# Mutations in an antibody Fv against a DUF721 domain-containing protein

The target was a bacterial DUF721 domain-containing protein: MKKLETVGDILSRVLKSLEIDQRMDETRALTAWPEAAGPKIAANTRAVSVIRGRLMVEAKSPAWVQECTLLKVRLKGKINQLIGAEAVKDITFKVGPF

The starting Fv, numbered sequentially along its heavy (H:) and light (L:) chains, was: VH: EVQLVESGGGLVQPGGSLRLSCAASGFTLKSNLMNWVRQAPGKGLEWVGEILPSLIDGTTHYAESVKGRFTISRDDSKNSLYLQMNSLKTEDTAVYYCARQVVSTDSSGYEYLYLDPWGQGTTVTVSS VL: DIVMTQTPLSLSVTPGQPASISCKSSQSLPESYGGPDLNWVLQKPGQSPQRLIYEASKRDSGVPDRFSGSGSGTDFTLKISRVEAEDVGVYYCMQLFFYLTFGQGTKLEIK

Folding the sequences together gives this model.
Amino acid sequence: MKKLETVGDILSRVLKSLEIDQRMDETRALTAWPEAAGPKIAANTRAVSVIRGRLMVEAKSPAWVQECTLLKVRLKGKINQLIGAEAVKDITFKVGPF
Amino acid sequence: EVQLVESGGGLVQPGGSLRLSCAASGFTLKSNLMNWVRQAPGKGLEWVGEILPSLIDGTTHYAESVKGRFTISRDDSKNSLYLQMNSLKTEDTAVYYCARQVVSTDSSGYEYLYLDPWGQGTTVTVSS
Amino acid sequence: DIVMTQTPLSLSVTPGQPASISCKSSQSLPESYGGPDLNWVLQKPGQSPQRLIYEASKRDSGVPDRFSGSGSGTDFTLKISRVEAEDVGVYYCMQLFFYLTFGQGTKLEIK
């Protein structure tokens, strides 16, 4: 009896593999935050999650949120360069427990 | 009213030094990302360097053409930005502007970058 | 460094006719959700630069609707649908993604 895999079966397996790769890239973004941010920002912030390409970062005060937001485009570029993928599409800073 | 006013330009000989000032009003300079941009006579705009906000230790970055010769600093008590220019060359002849880099929000809630305000500029002439 | 290349460097236009200015970046400018961090500015004779376009395609407050911007990746365009006498000056594209770099400028003149 001949075993036959449909085009749909192959496509489903490829899409699952791509989803796993995307989630791993997002996890790498959390780990890479301290290096991307540099020592001063890293000491006053914490990367908490990546959801649909949005990196959520908690900062110690409203002043830190304001100043880090001025750099968000560079920080996004640097973190994606470090992980080798365009996993982070935006960074959101908010005040959080430290 | 947000405003930037440059001063301190003048005539200087090659190898000399000059310090430019940029006085800010209507906003707190130390909490902002500031740039120096220059324009040689009959030429286009050229980025000179930046200074980051004070919580990030006021880190500075420079164009290769001025690295090692120019230093950006600020004085929080005077709400002023400075450009110290050493070892000046004839190719440093230009109008020098300071400008604030701003993050703003578009009508859809997305953030974008621009420069506002620009100062009116101060002229530096490096000539024998 | 991200190099910005403008064409043409000079443009002479009969009033009422359209004008188009190209700006190419040496690297793709990543988009945020709102568009790339690419601006167009105008420097009128004897003045400091003034804002025209942000996010590659959005007009700044008070900019006439005859100005439009478009593009993504490495290729960007500024168009003026009907050139007027007050449009004279030098137009610059600039990127704000990695530090700050400008195109060479395009001088617009009236024939």
């Amino acid at each position: 009896m001949k075993k036959l895999e449909t085009v749909g079966d192959i496509l489903s397996r490829v899409l699952k593999s791509l989803e796993i790769d995307q989630r791993m890239d997002e996890t790498r973004a959390l780990t890479a935050w301290p290096e991307a941010a540099g020592p001063k920002i890293a000491a006053n912030t914490r990367a908490v999650s990546v959801i649909r390409g949005r990196l959520m970062v908690e900062a110690k005060s409203p002043a830190w949120v304001q100043e880090c937001t001025l750099l968000k485009v560079r920080l996004k570029g640097k973190i994606n360069q470090l992980i080798g993928a365009e996993a982070v599409k935006d960074i959101t800073f908010k005040v959080g427990p430290f | 009213e947000v405003q930037l006013v440059e001063s301190g330009g003048g005539l200087v000989q090659p190898g000399g030094s000059l310090r430019l000032s940029c006085a800010a009003s209507g906003f707190t300079l130390k909490s902002n990302l500031m740039n120096w941009v220059r324009q040689a006579p009959g030429k286009g705009l050229e980025w000179v360097g930046e200074i980051l906000p004070s919580l990030i230790d006021g880190t500075t970055h420079y164009a290769e053409s001025v690295k090692g010769r120019f230093t950006i600093s600020r004085d929080d008590s005077k709400n002023s930005l400075y450009l110290q220019m050493n070892s000046l060359k004839t190719e440093d002849t230009a109008v020098y502007y300071c400008a604030r880099q701003v993050v703003s929000t578009d009508s859809s809630g997305y953030e974008y970058l621009y420069l506002d305000p620009w100062g009116q500029g101060t002229t530096v002439t490096v000539s024998s | 460094d991200i190099v910005m290349t403008q064409t043409p460097l000079s443009l002479s236009v009969t009033p009422g006719q359209p004008a188009s200015i190209s700006c190419k970046s040496s690297q793709s400018l990543p988009e945020s959700y709102g568009g790339p961090d690419l601006n167009w500015v105008l420097q009128k004779p004897g003045q400091s630069p003034q804002r025209l376009i942000y996010e590659a395609s959005k007009r700044d407050s008070g900019v006439p609707d005859r100005f439009s911007g478009s593009g993504s990746g490495t290729d960007f365009t500024l168009k003026i649908s009907r050139v007027e006498a007050e449009d004279v000056g030098v137009y610059y594209c600039m990127q704000l993604f990695f530090y700050l770099t400008f195109g060479q400028g395009t001088k617009l003149e009236i024939k």

All structures were predicted, and every effect reflects a model's rating of the interface, with nothing measured.

Candidate 1. The first mutations were H:Ser31Asn, H:Leu55Lys and L:Asp60Phe. H:Leu55, in CDR-H2, lay against target Ala63, Trp64 and Glu67, with a backbone hydrogen bond to the last. H:Ser31 grazed target Gln66, Glu67 and Leu70, while L:Asp60 had no lasting contact. The modelled interaction got much weaker, and the starting design remained the incumbent. The model could not place the variant reliably, so no single mutation could be blamed.

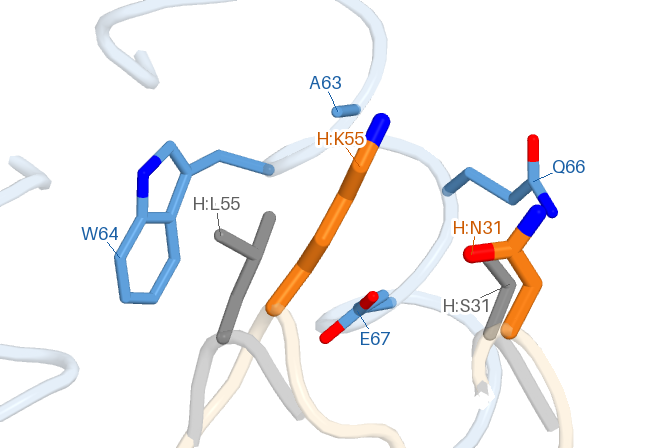
H:Leu55Lys and H:Ser31Asn are overlaid on the starting pose near target Ala63, Trp64, Gln66 and Glu67, with old side chains gray, new ones orange and target residues blue. Here and below, any dashes link polar atoms that lie close in one sampled model; some don't hold up in repeat predictions, and the text doesn't count them.

Candidate 2. H:Leu55Lys came again, now with H:Ser54Tyr and H:Asp57Ser. On either side of the packed leucine, H:Ser54 brushed target Glu67 and H:Asp57 brushed target Lys40. This candidate was more likely to bind, by the model, and became the incumbent with all three mutations. H:Lys55 kept the leucine's contacts, probably through the aliphatic part of its side chain. H:Tyr54 lightly touched target Lys40 and Glu67, and H:Ser57 just reached that lysine. Such small changes did not explain the gain.

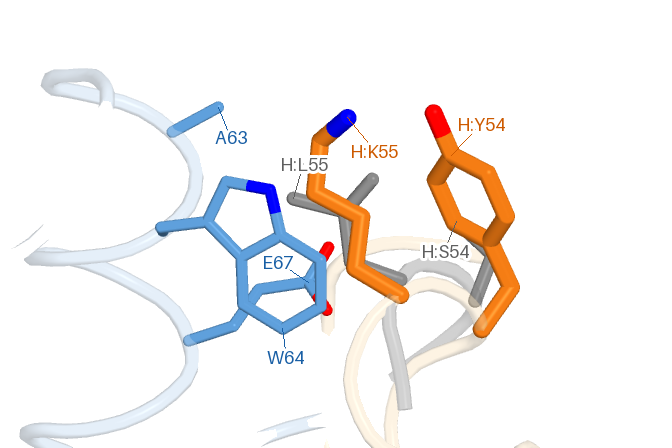
H:Leu55Lys and H:Ser54Tyr are shown with target Ala63, Trp64 and Glu67.

Candidate 3. This combined H:Glu50Gln, H:Ile56Tyr and L:Phe97Trp. H:Glu50 formed a salt bridge with target Arg74, H:Ile56 nestled among target Ile41, Glu67 and Leu71, and L:Phe97 in CDR-L3 covered target Val73 and Gly77. The set was expected to hurt badly and was dropped. No dependable binding geometry emerged. Neutralizing the salt bridge or enlarging either packed side chain could have been responsible.

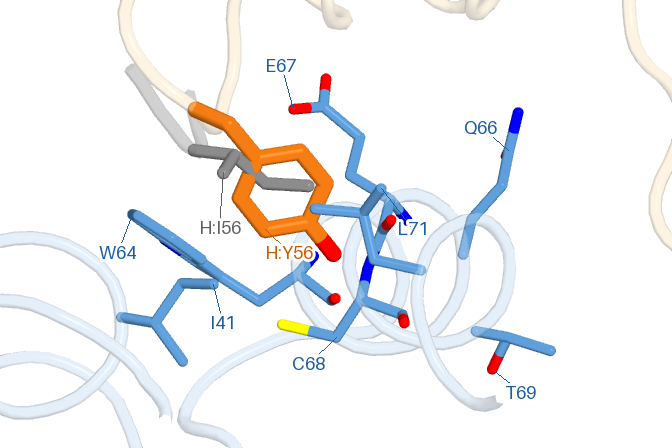
H:Ile56Tyr is superimposed on the incumbent's pose among target residues including Ile41, Trp64, Glu67 and Leu71.

Candidate 4. Next came H:Ser31Gly, H:Leu113Ser and L:Ser32Thr. H:Leu113 in CDR-H3 rested on target Val73. Both serines were peripheral, H:Ser31 near target Glu67 and Leu70, and L:Ser32 near target Lys76 and Lys89. By the model, binding became far less likely, and the incumbent stayed. There was no trustworthy pose to inspect. Loss of hydrophobic cover over the valine was a plausible cause, though inseparable from the other changes.

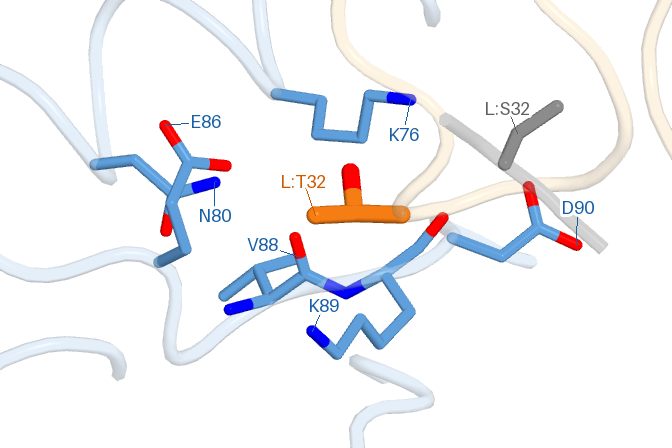
L:Ser32Thr is laid onto the incumbent's pose near target Lys76, Glu86, Lys89 and Asp90.

Candidate 5. H:Tyr110Glu and L:Tyr99Glu replaced two aromatic rings with acids. H:Tyr110 skimmed target Arg54, whereas L:Tyr99 packed against target Arg74. The modelled interaction weakened sharply, and neither mutation was kept. The complex was too uncertain to assign contacts. Although a glutamate can pair with arginine, it offers much less packing surface than tyrosine, and target Arg74 already had an acidic partner in H:Glu50.

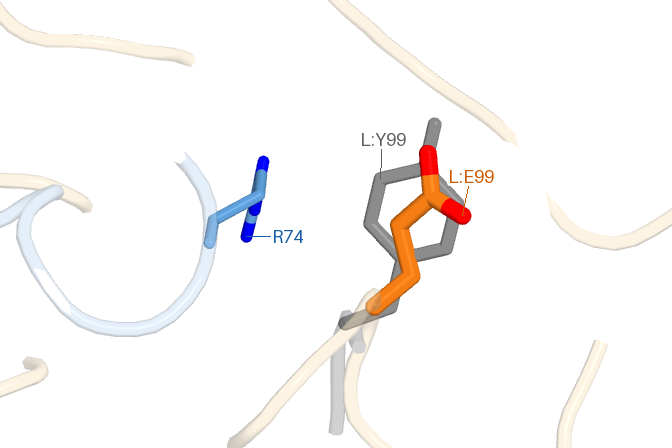
L:Tyr99Glu is shown beside target Arg74.

Candidate 6. H:Leu52Val and H:Ile56Tyr altered two CDR-H2 residues that both leaned on target Leu71, the isoleucine also contacting target Ile41 and Glu67. The pair was expected to hurt greatly, so the incumbent stood. The model found no convincing arrangement. Shortening one side chain while adding a bulky ring nearby may have spoiled the fit to this hydrophobic patch.

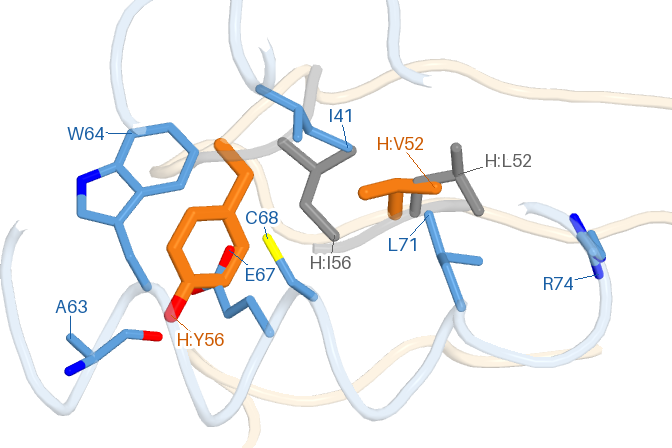
H:Ile56Tyr and H:Leu52Val are overlaid on the incumbent's pose with target Ile41, Glu67, Leu71 and Arg74.

Candidate 7. H:Ser57Asp alone restored the starting residue where the serine made glancing contact with target Lys40. The modelled interaction was essentially unchanged, and the incumbent kept its serine. The aspartate touched the lysine just as lightly and formed no salt bridge, which suggested that this position had contributed little to candidate 2.

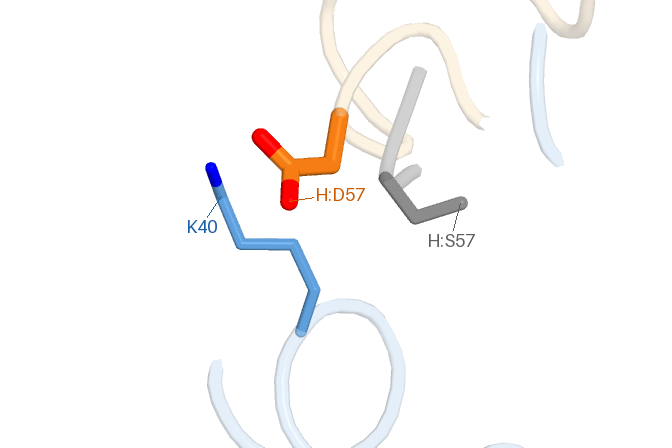
H:Ser57Asp is shown next to target Lys40.

Candidate 8. H:Ser31Asn was paired with H:Tyr54Lys. The serine had lightly touched target Glu67 and Leu70, and the tyrosine target Lys40 and Glu67. The model made this candidate much less likely to bind, and it was set aside. In a shifted pose, H:Asn31 packed against target Gln66 and H:Lys54 had no stable partner. H:Pro53 moved from target Glu67 to Leu70, and H:Lys55 lost target Ala63 and Trp64. H:Ile56 picked up target Ala63 and H:Ser57 gained a backbone hydrogen bond to target Glu67, apparently too little to repay the disturbance of CDR-H2.

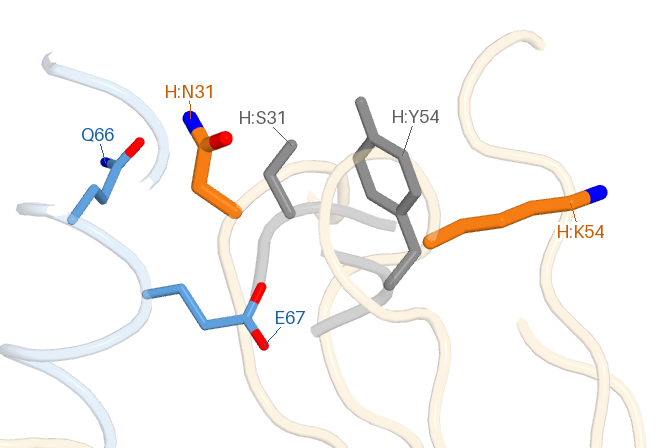
H:Ser31Asn and H:Tyr54Lys appear with target Gln66 and Glu67.

Candidate 9. H:Lys55Ala, H:Ile56Arg and H:Ser57Asn changed three consecutive residues. The first two together covered target Ile41, Ala63, Trp64, Glu67 and Leu71, while the serine grazed target Lys40. The modelled interaction became far weaker, leaving the incumbent in place. No pose was credible. Trimming H:Lys55 would remove packing, and arginine probably suited the isoleucine's largely nonpolar surroundings poorly, but neither effect was isolated.

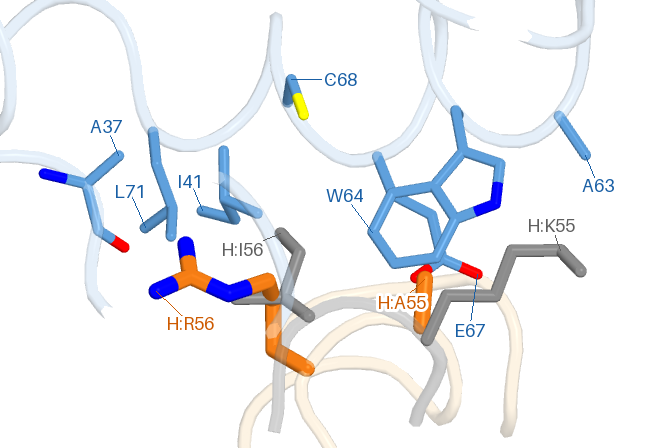
H:Ile56Arg and H:Lys55Ala are superimposed on the incumbent's pose near target Ile41, Ala63, Trp64, Glu67 and Leu71.

Candidate 10. H:Tyr54Arg and H:Ile56Asn replaced the ring bordering target Lys40 and Glu67 and the branched side chain against target Ile41, Glu67 and Leu71. They were expected to hurt severely and were not carried forward. The binder's placement was uncertain. Asparagine may have been too polar for the patch, and arginine may have been repelled by the target lysine.

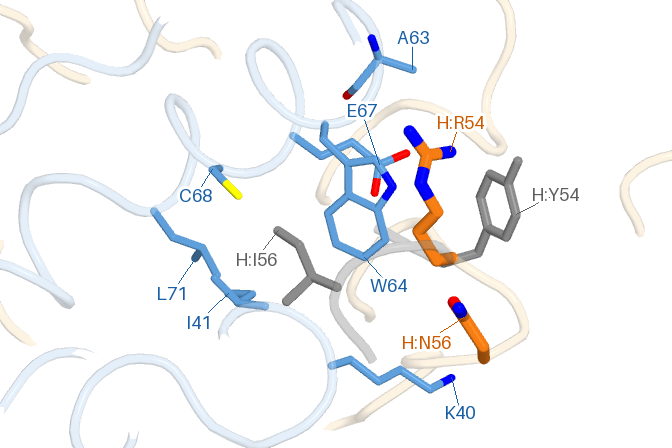
H:Ile56Asn and H:Tyr54Arg are laid onto the incumbent's pose beside target Lys40, Ile41, Glu67 and Leu71.

Candidate 11. H:Glu50Gln and L:Phe97Tyr changed the acid paired with target Arg74 and the ring over target Val73 and Gly77. Binding was much less likely, by the model, and the incumbent held. Both mutations nearly preserved shape, yet no reliable complex resulted. The charge may have been needed, or the added hydroxyl may have fitted poorly against the helix, or both.

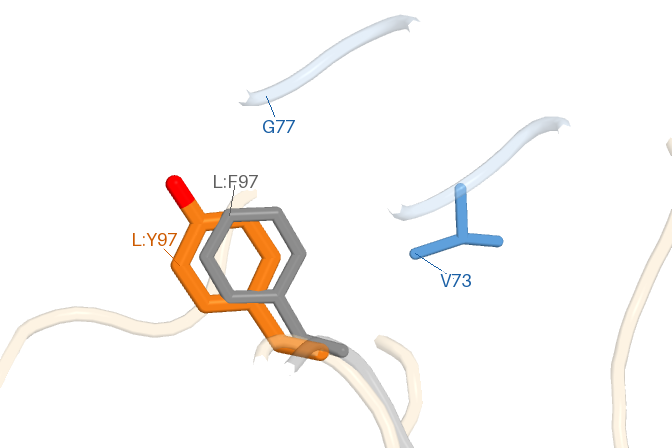
L:Phe97Tyr is overlaid on the incumbent's pose at target Val73 and Gly77.

Candidate 12. This carried H:Asn32Leu, L:Pro30Tyr and L:Phe97His. H:Asn32 just reached target Leu70, L:Pro30 skirted target Lys76 and Glu86, and L:Phe97 sat on target Val73 and Gly77. The modelled interaction got a great deal weaker, and all three were discarded. New contacts could not be read with confidence. Histidine would give poorer nonpolar cover, although replacing the proline might also have reshaped CDR-L1.

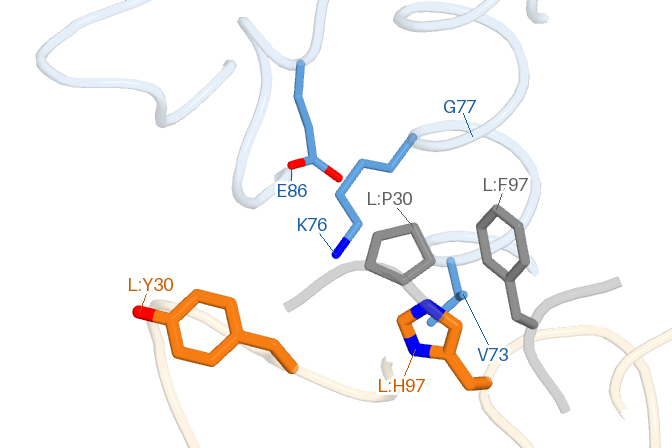
L:Phe97His and L:Pro30Tyr are shown with target Val73, Lys76, Gly77 and Glu86.

Candidate 13. H:Tyr54Ser alone returned the starting residue where the ring brushed target Lys40 and Glu67. It was expected to hurt, so the tyrosine stayed. The serine retained only a faint contact with the glutamate, and elsewhere L:Tyr33 lost its hydrogen bond to the backbone of target Arg52. This pointed to H:Tyr54 as a useful part of candidate 2, perhaps because it steadied the overall pose.

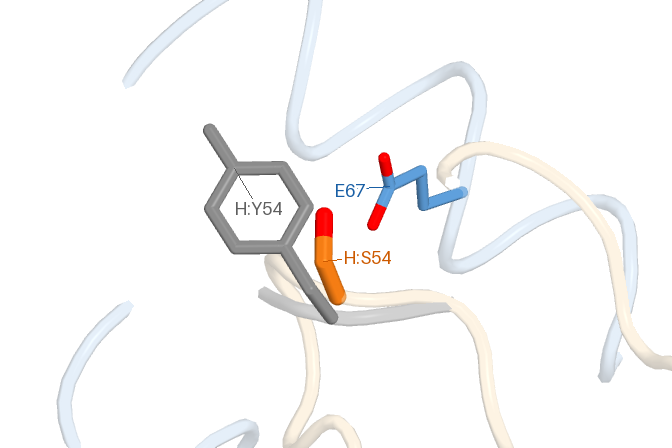
H:Tyr54Ser is shown beside target Glu67.

Candidate 14. L:Glu31Trp changed a CDR-L1 residue in marginal contact with target Lys76 and Lys89. By the model, this candidate was far less likely to bind, and the incumbent was retained. No well-defined pose remained. The acid may have complemented the two lysines without close contact, or the indole may simply have been too large.

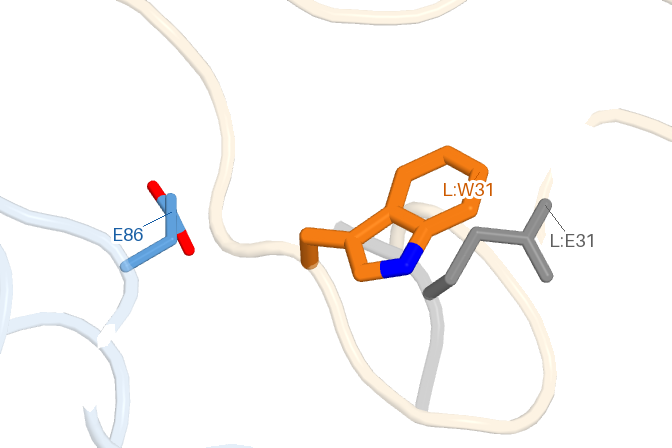
L:Glu31Trp is drawn with target Glu86.

Candidate 15. H:Ser57Asp was combined with L:Asp37Tyr. The serine grazed target Lys40, and L:Asp37 in CDR-L1 lay against target Val73. The modelled interaction got stronger, and both mutations entered the incumbent. L:Tyr37 kept the valine contact and added packing and a hydrogen bond with target Lys76. H:Asp57 had no persistent contact, while H:Tyr54 settled onto target Glu67. Since H:Ser57Asp alone had been neutral, the gain probably came from L:Tyr37, whose ring could cover nonpolar surface while still offering a polar group.

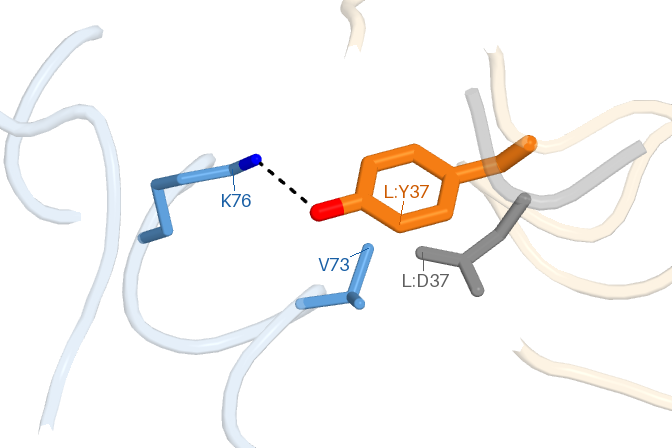
L:Asp37Tyr is shown with target Val73 and Lys76.

Candidate 16. H:Lys55Leu restored the starting residue where lysine lay across target Ala63, Trp64 and Glu67. The mutation was expected to help and was kept. Leucine had the same partners and the same backbone hydrogen bond to target Glu67, so contacts alone did not explain the difference. It probably covered the alanine and tryptophan without the cost of partly burying a charge.

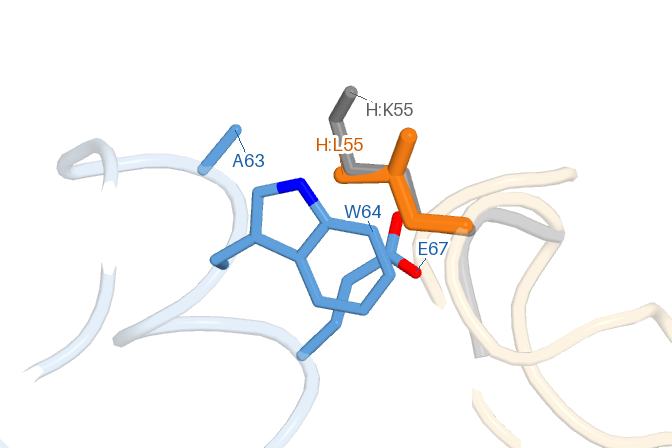
H:Lys55Leu appears with target Ala63, Trp64 and Glu67.

Candidate 16 was the best design of the series: VH: EVQLVESGGGLVQPGGSLRLSCAASGFTLKSNLMNWVRQAPGKGLEWVGEILPYLIDGTTHYAESVKGRFTISRDDSKNSLYLQMNSLKTEDTAVYYCARQVVSTDSSGYEYLYLDPWGQGTTVTVSS VL: DIVMTQTPLSLSVTPGQPASISCKSSQSLPESYGGPYLNWVLQKPGQSPQRLIYEASKRDSGVPDRFSGSGSGTDFTLKISRVEAEDVGVYYCMQLFFYLTFGQGTKLEIK

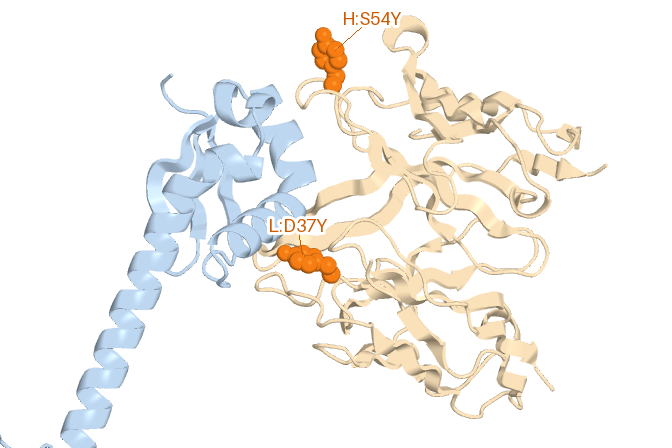
The final complex is shown with the target pale blue, the binder pale orange and side chains that differ from the start as orange spheres.

This design differed from the start only by H:Ser54Tyr and L:Asp37Tyr. It was far more likely to bind, by the model, although its interface was predicted with only moderate confidence.

The predictions favored nonpolar cover along the target's helical surface. In CDR-H2, that meant leucine over lysine at H:55, against target Ala63 and Trp64, with H:Leu52 and H:Ile56 on target Leu71, and H:Pro53 and H:Tyr54 beside target Glu67. H:Val103 covered target Thr69 and Leu70, while H:Leu113, L:Phe97 and L:Tyr37 surrounded target Val73. The target's basic residues were met by acids and tyrosines: Arg74 by H:Glu50 and L:Tyr99, Lys72 by H:Glu111, Lys76 by L:Glu31 and L:Tyr37, and Lys89 by L:Tyr33. The roles of H:Pro53, H:Val103, H:Glu111 and L:Tyr33 rested on modelled contacts alone, and H:57 accepted serine or aspartate.

The clearest changes to avoid, each disfavored in a single-residue comparison, were tryptophan at L:31, serine at H:54 and lysine at H:55. The predictions also went strongly against every candidate that replaced H:Ser31, H:Glu50, H:Leu52, H:Ile56, H:Leu113, L:Phe97 or L:Tyr99, though those mutations always came with others.